The target was a putative transcriptional regulator from Salmonella enterica.

Target sequence: MSEGFRNELEALAAPSREHRRLEAGVMKALLVQLCDGHYLSVAVMEILLGRKAQSIRQNYLKPMVDSKQLKLAFPNKPNSPKQGYTLS

Starting nanobody (the binder), numbered sequentially along the chain: EVQLVESGGGLVQPGGSLRLSCAASGFTFLAYSMAWFRQAPGKEREFVAESPLAPLTKYGASVVGRFTMSRDDSKNTVYLQMNSLRAEDTAVYYCAARRARELRGSPYYWGQGTLVTVSS

Computed backbone of the complex, before any changes:
Amino acid sequence: MSEGFRNELEALAAPSREHRRLEAGVMKALLVQLCDGHYLSVAVMEILLGRKAQSIRQNYLKPMVDSKQLKLAFPNKPNSPKQGYTLS
Amino acid sequence: EVQLVESGGGLVQPGGSLRLSCAASGFTFLAYSMAWFRQAPGKEREFVAESPLAPLTKYGASVVGRFTMSRDDSKNTVYLQMNSLRAEDTAVYYCAARRARELRGSPYYWGQGTLVTVSS
């Protein structure tokens, strides 16, 4: 991951780290934008968003995969430690 | 294909208000930064506002405090609420969109524009 790309993702996710609460629609938009054009693991999202991985997975990633807004790198291995999420 | 269709332009008196709309289609709306620009006769296109996501908005210095941009992500629509209008706000207003992840590197897609005239 290039320095410029990492800095872009960190800047994009800053509102989630800077505010205890964001509206669910804003969090969904952030996740769409973070996952656009590449796969991200929930571990990376935890760092970028400043939120617990379990919370991100339960409240956003699972519903967004179920509604096909996001897709899995390994759909046949949902608990893979290498699992990643992307915008289709 | 990407389409941006502005509406709501018209004639308004100084001190008045007007609300512009831009309906977007042909792309994943949540992945795009939405923007407003304007161009007065004989002038270069001027930045008005940009919002990569709903609570984050940057405004041009000439409009800050008077204009408010908002997004309705459920309708793929952005709005520009223009208050305290002045003669210098007379321009064609353009809706624009670019991928939010690559703000600095992505070219804008442009709407056709809607004319706002502020005159007595």

All structures and outcomes reported here were predicted by a model, and none was measured in an experiment.

## Mutant 1: P52I, P55I, T57I

With P52I, P55I and T57I in CDR2, the binder was expected to bind about as tightly as its parent, the starting design. The substitutions added branched hydrophobic side chains, but neither sequence could be placed reliably on the target, so there were no contacts to compare. The parent was kept.

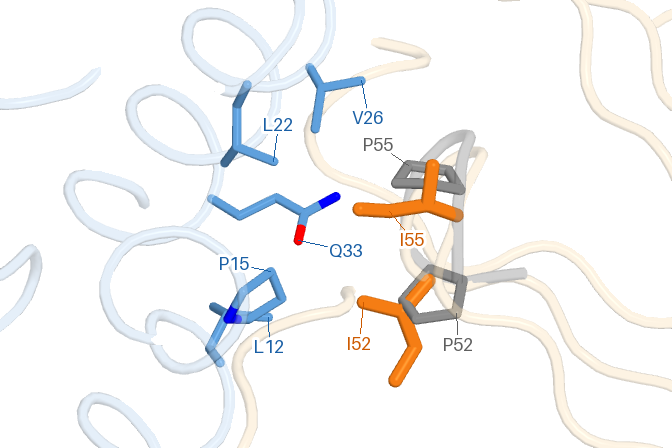
P55I and P52I near target Leu12, Pro15, Val26 and Gln33, with old side chains in gray, new ones in orange and target residues in blue. The close-ups each come from a single predicted structure, whose polar contacts are dashed; the description keeps to bonds found in a majority of the models.

## Mutant 2: L30G, A54S, R101L

Carrying L30G, A54S and R101L, one in each CDR, the binder was predicted to hold the target more loosely. The mutant gave up a hydrophobic side chain in CDR1 and a positive charge in CDR3. Its binding mode was as uncertain as the parent's, and no single substitution could be blamed. All three were dropped.

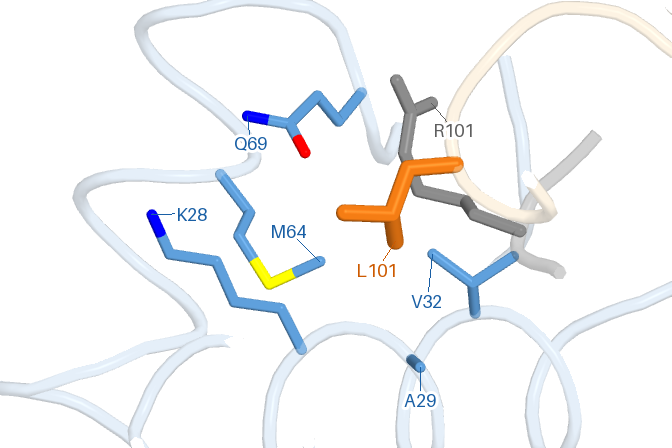
R101L with target Lys28, Ala29, Val32, Met64 and Gln69, the old binder overlaid on the new pose.

## Mutant 3: A31W

A31W was predicted to be unfavorable for binding. It replaced a methyl group in CDR1 with a bulky indole. The binder had no well-defined position before or after, so contacts could not explain the decline. Ala31 was retained.

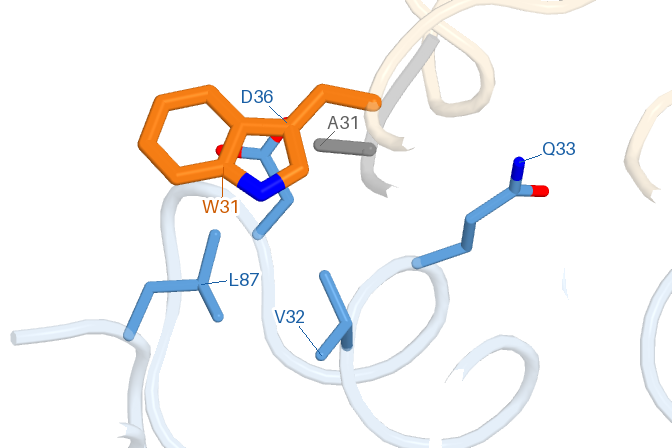
A31W beside target Val32, Gln33, Asp36 and Leu87.

## Mutant 4: E102P

Under E102P, predicted affinity for the target went up. The binder now took a defined position, with Pro102 of CDR3 just grazing Glu8 on a target helix. So light a contact was unlikely to account for the gain. More plausibly, proline removed a negative charge near Glu8, stiffened the loop in a useful shape, or both. This mutant became the parent.

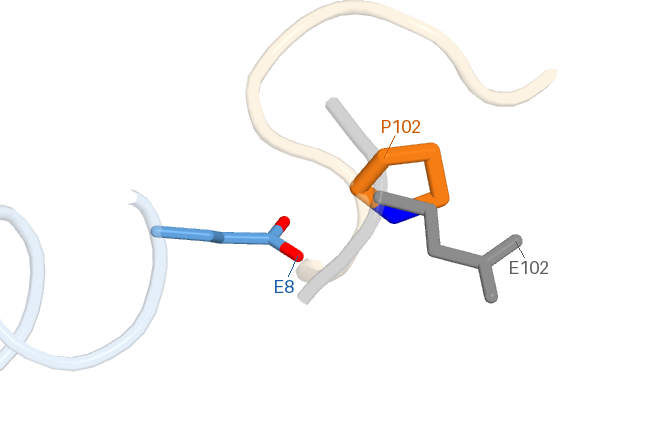
E102P beside target Glu8.

## Mutant 5: R99Q

For binding to the target, R99Q was predicted to be strongly detrimental. In the parent, Arg99 of CDR3 formed a salt bridge with Asp36 in a target loop. Glutamine can donate hydrogen bonds but is shorter and uncharged, and the mutant had no reliable pose. This suggested that the ion pair helped anchor the binder, and Arg99 was kept.

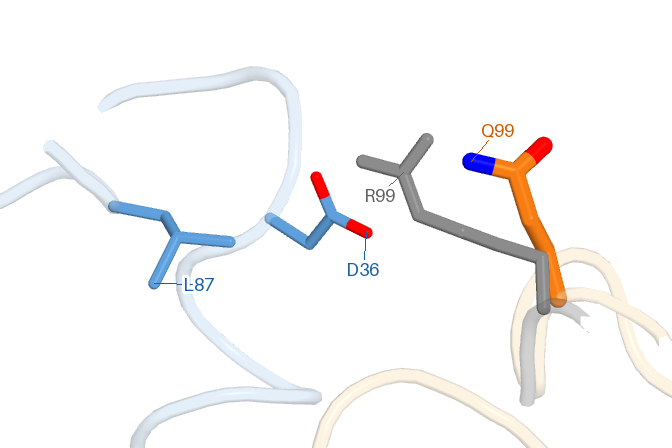
R99Q with target Asp36 and Leu87.

## Mutant 6: A31Q

With A31Q, the binder was expected to bind much less tightly. The parent's Ala31 lay in faint contact with target Val32, Gln33, Asp36 and Leu87. With glutamine there, the model no longer settled on a binding mode, perhaps because the longer polar side chain had too little room. The substitution was discarded.

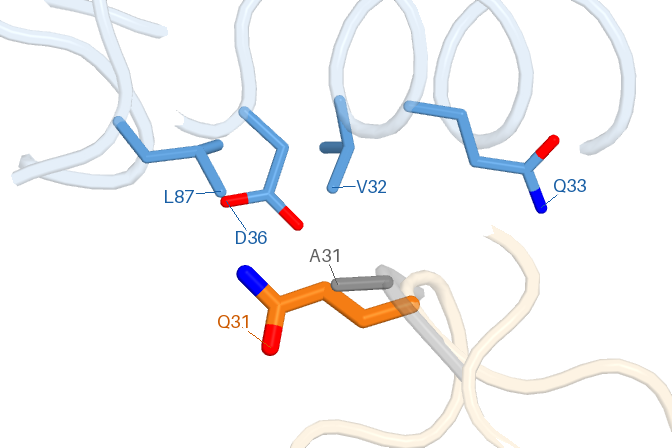
A31Q among target Val32, Gln33, Asp36 and Leu87.

## Mutant 7: R101I

The R101I mutant was predicted to bind the target far more loosely. Arg101 of CDR3 had rested against target Glu8, Leu9 and Leu12 and hydrogen-bonded to the backbone of Asp36. Isoleucine is hydrophobic, but it lacks both the reach and the polar tip of arginine, which probably explained the loss of a defined pose. The parent was unchanged.

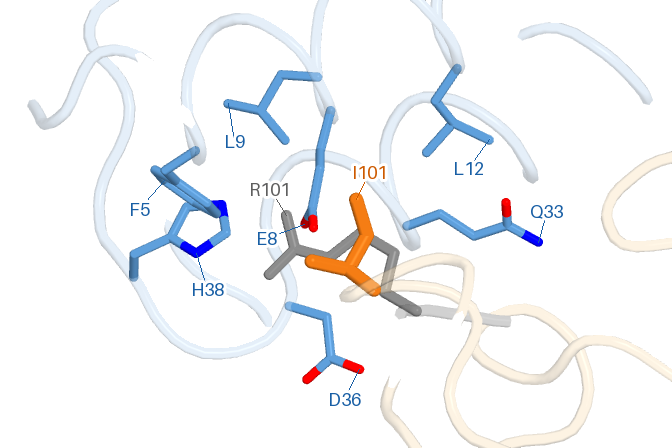
R101I with target Glu8, Leu9, Leu12, Asp36 and nearby residues.

## Mutant 8: A31V

A31V was predicted to be highly unfavorable for binding. Even this modest enlargement of binder Ala31, next to target Val32, Gln33, Asp36 and Leu87, left the complex ill-defined. Since polar, aromatic and aliphatic replacements had all done worse than alanine, size seemed a likelier cause than polarity. Alanine stayed.

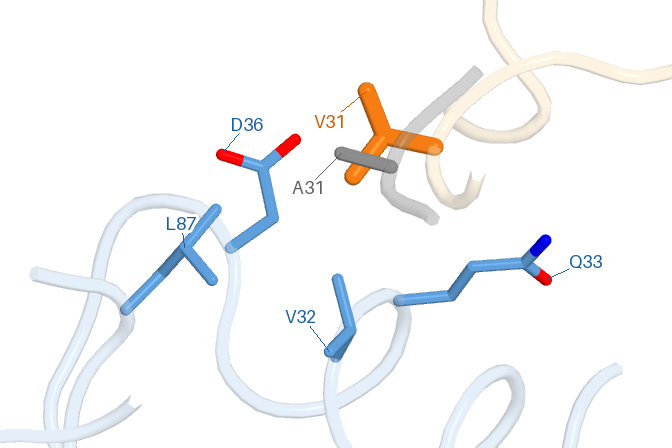
A31V facing target Val32, Gln33, Asp36 and Leu87.

## Mutant 9: L30F

Under L30F, predicted affinity fell sharply. Binder Leu30 in CDR1 had nestled against Lys28, Ala29 and Val32 on a target helix, with its backbone hydrogen-bonded to Gln33. Phenylalanine preserved the hydrophobic character, yet the mutant could not be positioned with confidence. The larger, flat ring may have fitted this surface poorly, and it was not adopted.

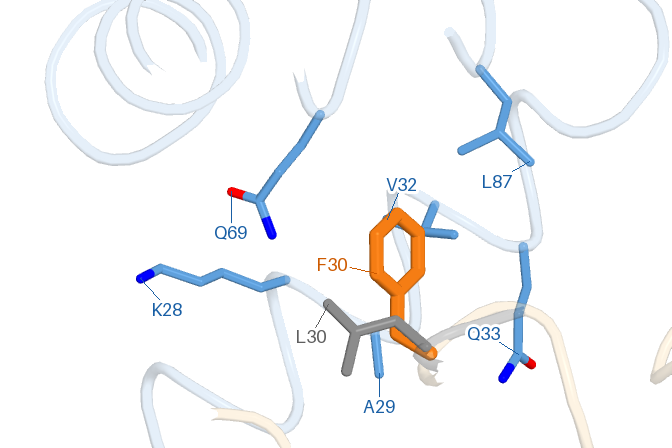
L30F near target Lys28, Ala29, Val32 and Gln33, the mutant overlaid on the parent's pose.

## Mutant 10: A100D

For target binding, A100D was computed to be very detrimental. Ala100 of CDR3 had sat against target Gln33, and the mutant showed no dependable interface. Aspartate may have been too large or too costly to bury there. It would also have put a negative charge between the binder arginines that engaged target Asp36. Ala100 was kept.

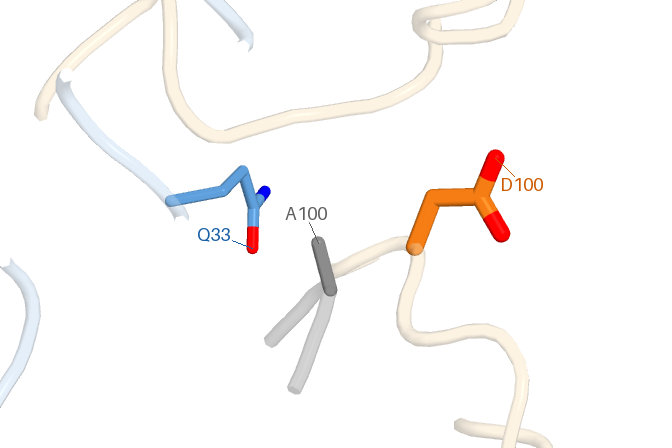
A100D beside target Gln33.

## Mutant 11: R99L

With R99L, the binder was expected to bind far less tightly. Leucine could not replace the salt bridge from Arg99 to target Asp36, and the pose again became uncertain. A polar and a hydrophobic neutral residue had now given the same result, pointing to the positive charge, and perhaps the length, of arginine. The parent stood.

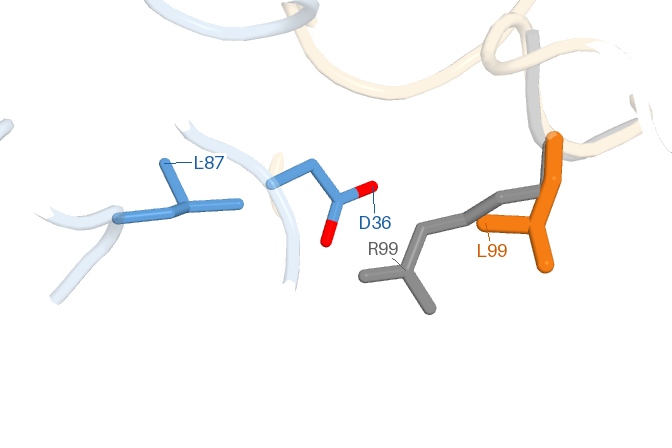
R99L with target Asp36 and Leu87, the mutant superposed on the parent's pose.

## Mutant 12: L30F, R99N, R101A

Combining L30F, R99N and R101A gave a binder predicted to hold the target much more loosely, with no clear binding mode. Asn99 lacked the charge to pair with target Asp36, and Ala101 was too short to stand in for arginine along target Glu8, Leu9 and Leu12. L30F had already been damaging alone, so the cost of the other two could not be separated out. None was carried forward.

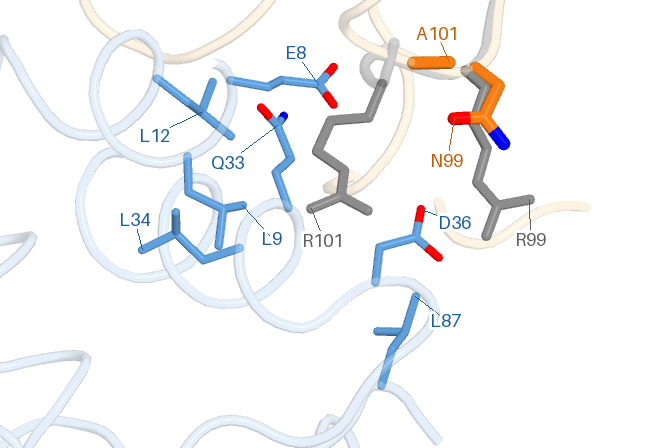
R101A and R99N near target Glu8, Leu9, Leu12 and Asp36, the mutant overlaid on the parent's pose.

## Mutant 13: P52G, A54L, R99K

Together, P52G, A54L and R99K were predicted to be unfavorable for binding. In the parent's CDR2, the backbone of Pro52 hydrogen-bonded to target Gln33 and Ala54 brushed Val26, while Arg99 in CDR3 paired with Asp36. The mutant lost its defined pose and was set aside. Its decline was smaller than with neutral residues at position 99, possibly because lysine kept the charge, but the CDR2 substitutions made that reading uncertain.

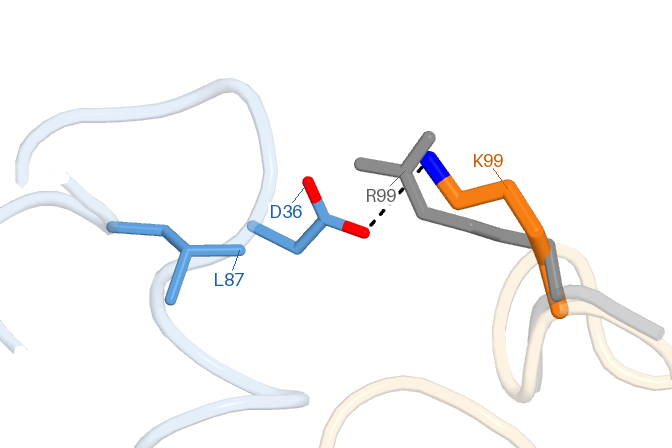
R99K beside target Asp36 and Leu87.

## Mutant 14: L30N

Under L30N, computed affinity went down steeply, and the binder's position became uncertain. Asparagine resembles leucine in shape but would present a polar amide to the surface formed by target Lys28, Ala29 and Val32. Taken with L30F, this suggested that the site preferred a side chain both nonpolar and of moderate size. Binder Leu30 remained.

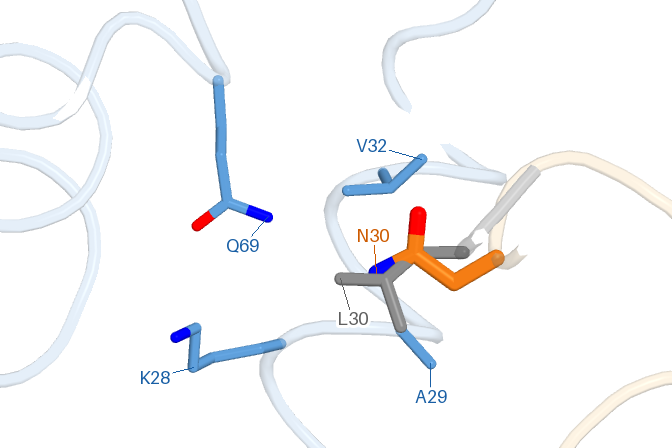
L30N with target Lys28, Ala29, Val32 and Gln69.

## Mutant 15: T57I

For binding, T57I was predicted to be detrimental. Thr57 of CDR2 had no persistent contact with the target, yet the mutant lacked a reliable pose and was dropped. Contacts did not explain this result. The parent's pose may have been easy to upset, a reason for caution in interpreting the other losses.

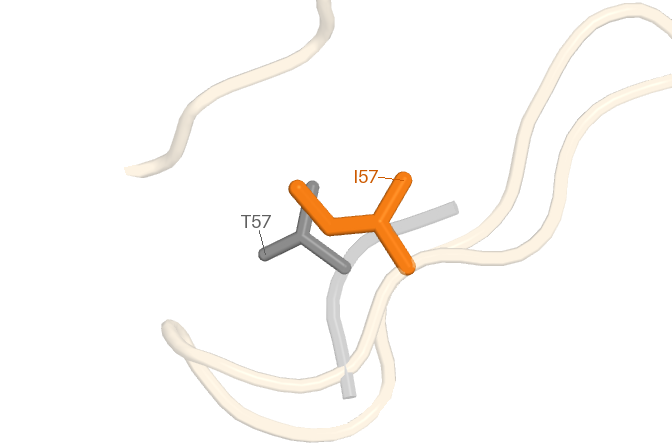
T57I, with no target residue close enough to be drawn.

## Mutant 16: A31Y, Y32T, P55E

With A31Y, Y32T and P55E, the binder was expected to bind much less tightly. All three original residues made only glancing contacts with the target: Ala31 with Val32, Gln33, Asp36 and Leu87, Tyr32 with Gln33, and Pro55 with Val26. The mutant had no settled interface. Tyrosine may have crowded position 31, and glutamate would be a poor partner for a valine, but neither effect was isolated. The parent was retained.

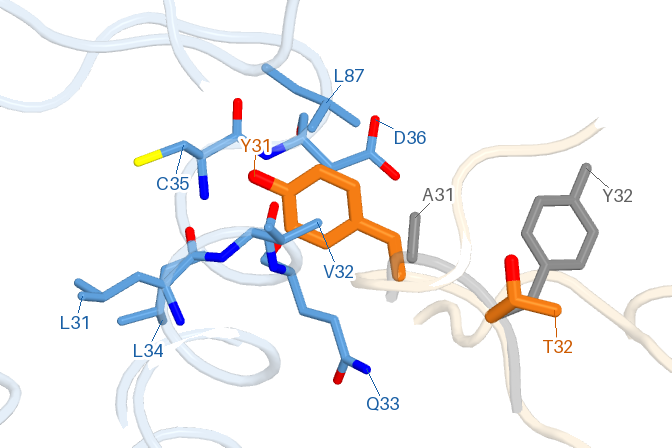
A31Y and Y32T near target Val32, Gln33, Asp36 and Leu87, the mutant overlaid on the parent's pose.

## Mutant 17: P52R

The P52R mutant was predicted to bind the target far more tightly. Binder Pro52 had offered only a backbone hydrogen bond to target Gln33. Arg52 kept that bond, lay against target Leu12 and Gln33, and added hydrogen bonds to Gln33 and to the backbone of Leu12. Its long side chain and polar tip apparently suited a site spanning two helical segments.

The interface also grew elsewhere: binder Leu53 gained contact with target Pro15, and binder Leu103 with target Ala11 and Leu12. This mutant, carrying E102P and P52R, became the parent.

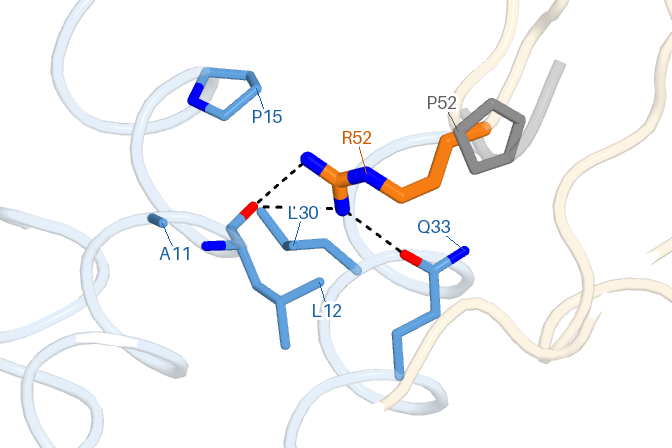
P52R with target Ala11, Leu12, Pro15, Leu30 and Gln33.

## Mutant 18: L53I, P55I, P107Y

The combination of L53I, P55I and P107Y was predicted to be favorable for binding. In CDR2, Leu53 had contacted target Pro15, Val26, Ala29 and Leu30, whereas Ile53 kept only Pro15 and Leu30. Ile55 packed against target Val26, which proline had only skimmed, so the isoleucines shared this hydrophobic patch.

Position 107 in CDR3 made no lasting target contact as either proline or tyrosine, although binder Leu103 now also rested on target Glu8. Closer packing at position 55 was a plausible source of the gain, but no substitution was tested alone. All three were kept.

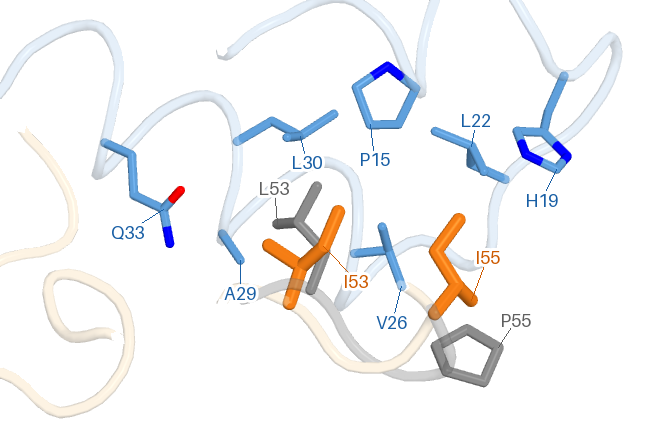
L53I and P55I with target Pro15, Val26, Ala29, Leu30 and nearby residues.

## What the predictions favored

The best design was mutant 18, which carried P52R, L53I, P55I, E102P and P107Y. It was predicted to bind far better than the starting design, through a confidently modelled interface.

Final sequence: EVQLVESGGGLVQPGGSLRLSCAASGFTFLAYSMAWFRQAPGKEREFVAESRIAILTKYGASVVGRFTMSRDDSKNTVYLQMNSLRAEDTAVYYCAARRARPLRGSYYYWGQGTLVTVSS

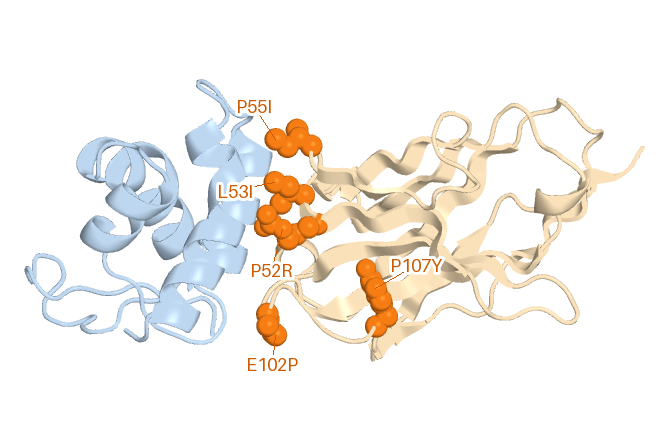
The final complex, with the target in pale blue, the binder in pale orange and side chains that differ from the start as orange spheres.

The predictions favored arginine at three binder positions. Arg99 formed a salt bridge with target Asp36, and Arg52 linked target Leu12 and Gln33 through packing and hydrogen bonds. In the final design, Arg101 formed a salt bridge with target Glu8, lay against Glu8, Leu12 and His38, and hydrogen-bonded to His38 and the Asp36 backbone. These sites appeared to want long side chains with charged, hydrogen-donating tips.

Around them, the predictions favored medium-sized aliphatic residues. Binder Leu30 covered target Lys28, Ala29 and Val32, with a backbone hydrogen bond to Gln33. Ile53 met target Pro15 and Leu30, and Ile55 met Val26. Leu103 rested on target Glu8, Ala11 and Leu12, with a backbone hydrogen bond to Glu8. Alanine suited binder positions 31 and 100, both close to target Gln33, and proline was preferred to glutamate at 102.

The predictions argued against neutral replacements for Arg99 or Arg101, acidic residues at 100 or 102, larger side chains at 31, and an aromatic ring or polar amide at 30. Isoleucine at 57 was also disfavored, for reasons the contacts did not reveal.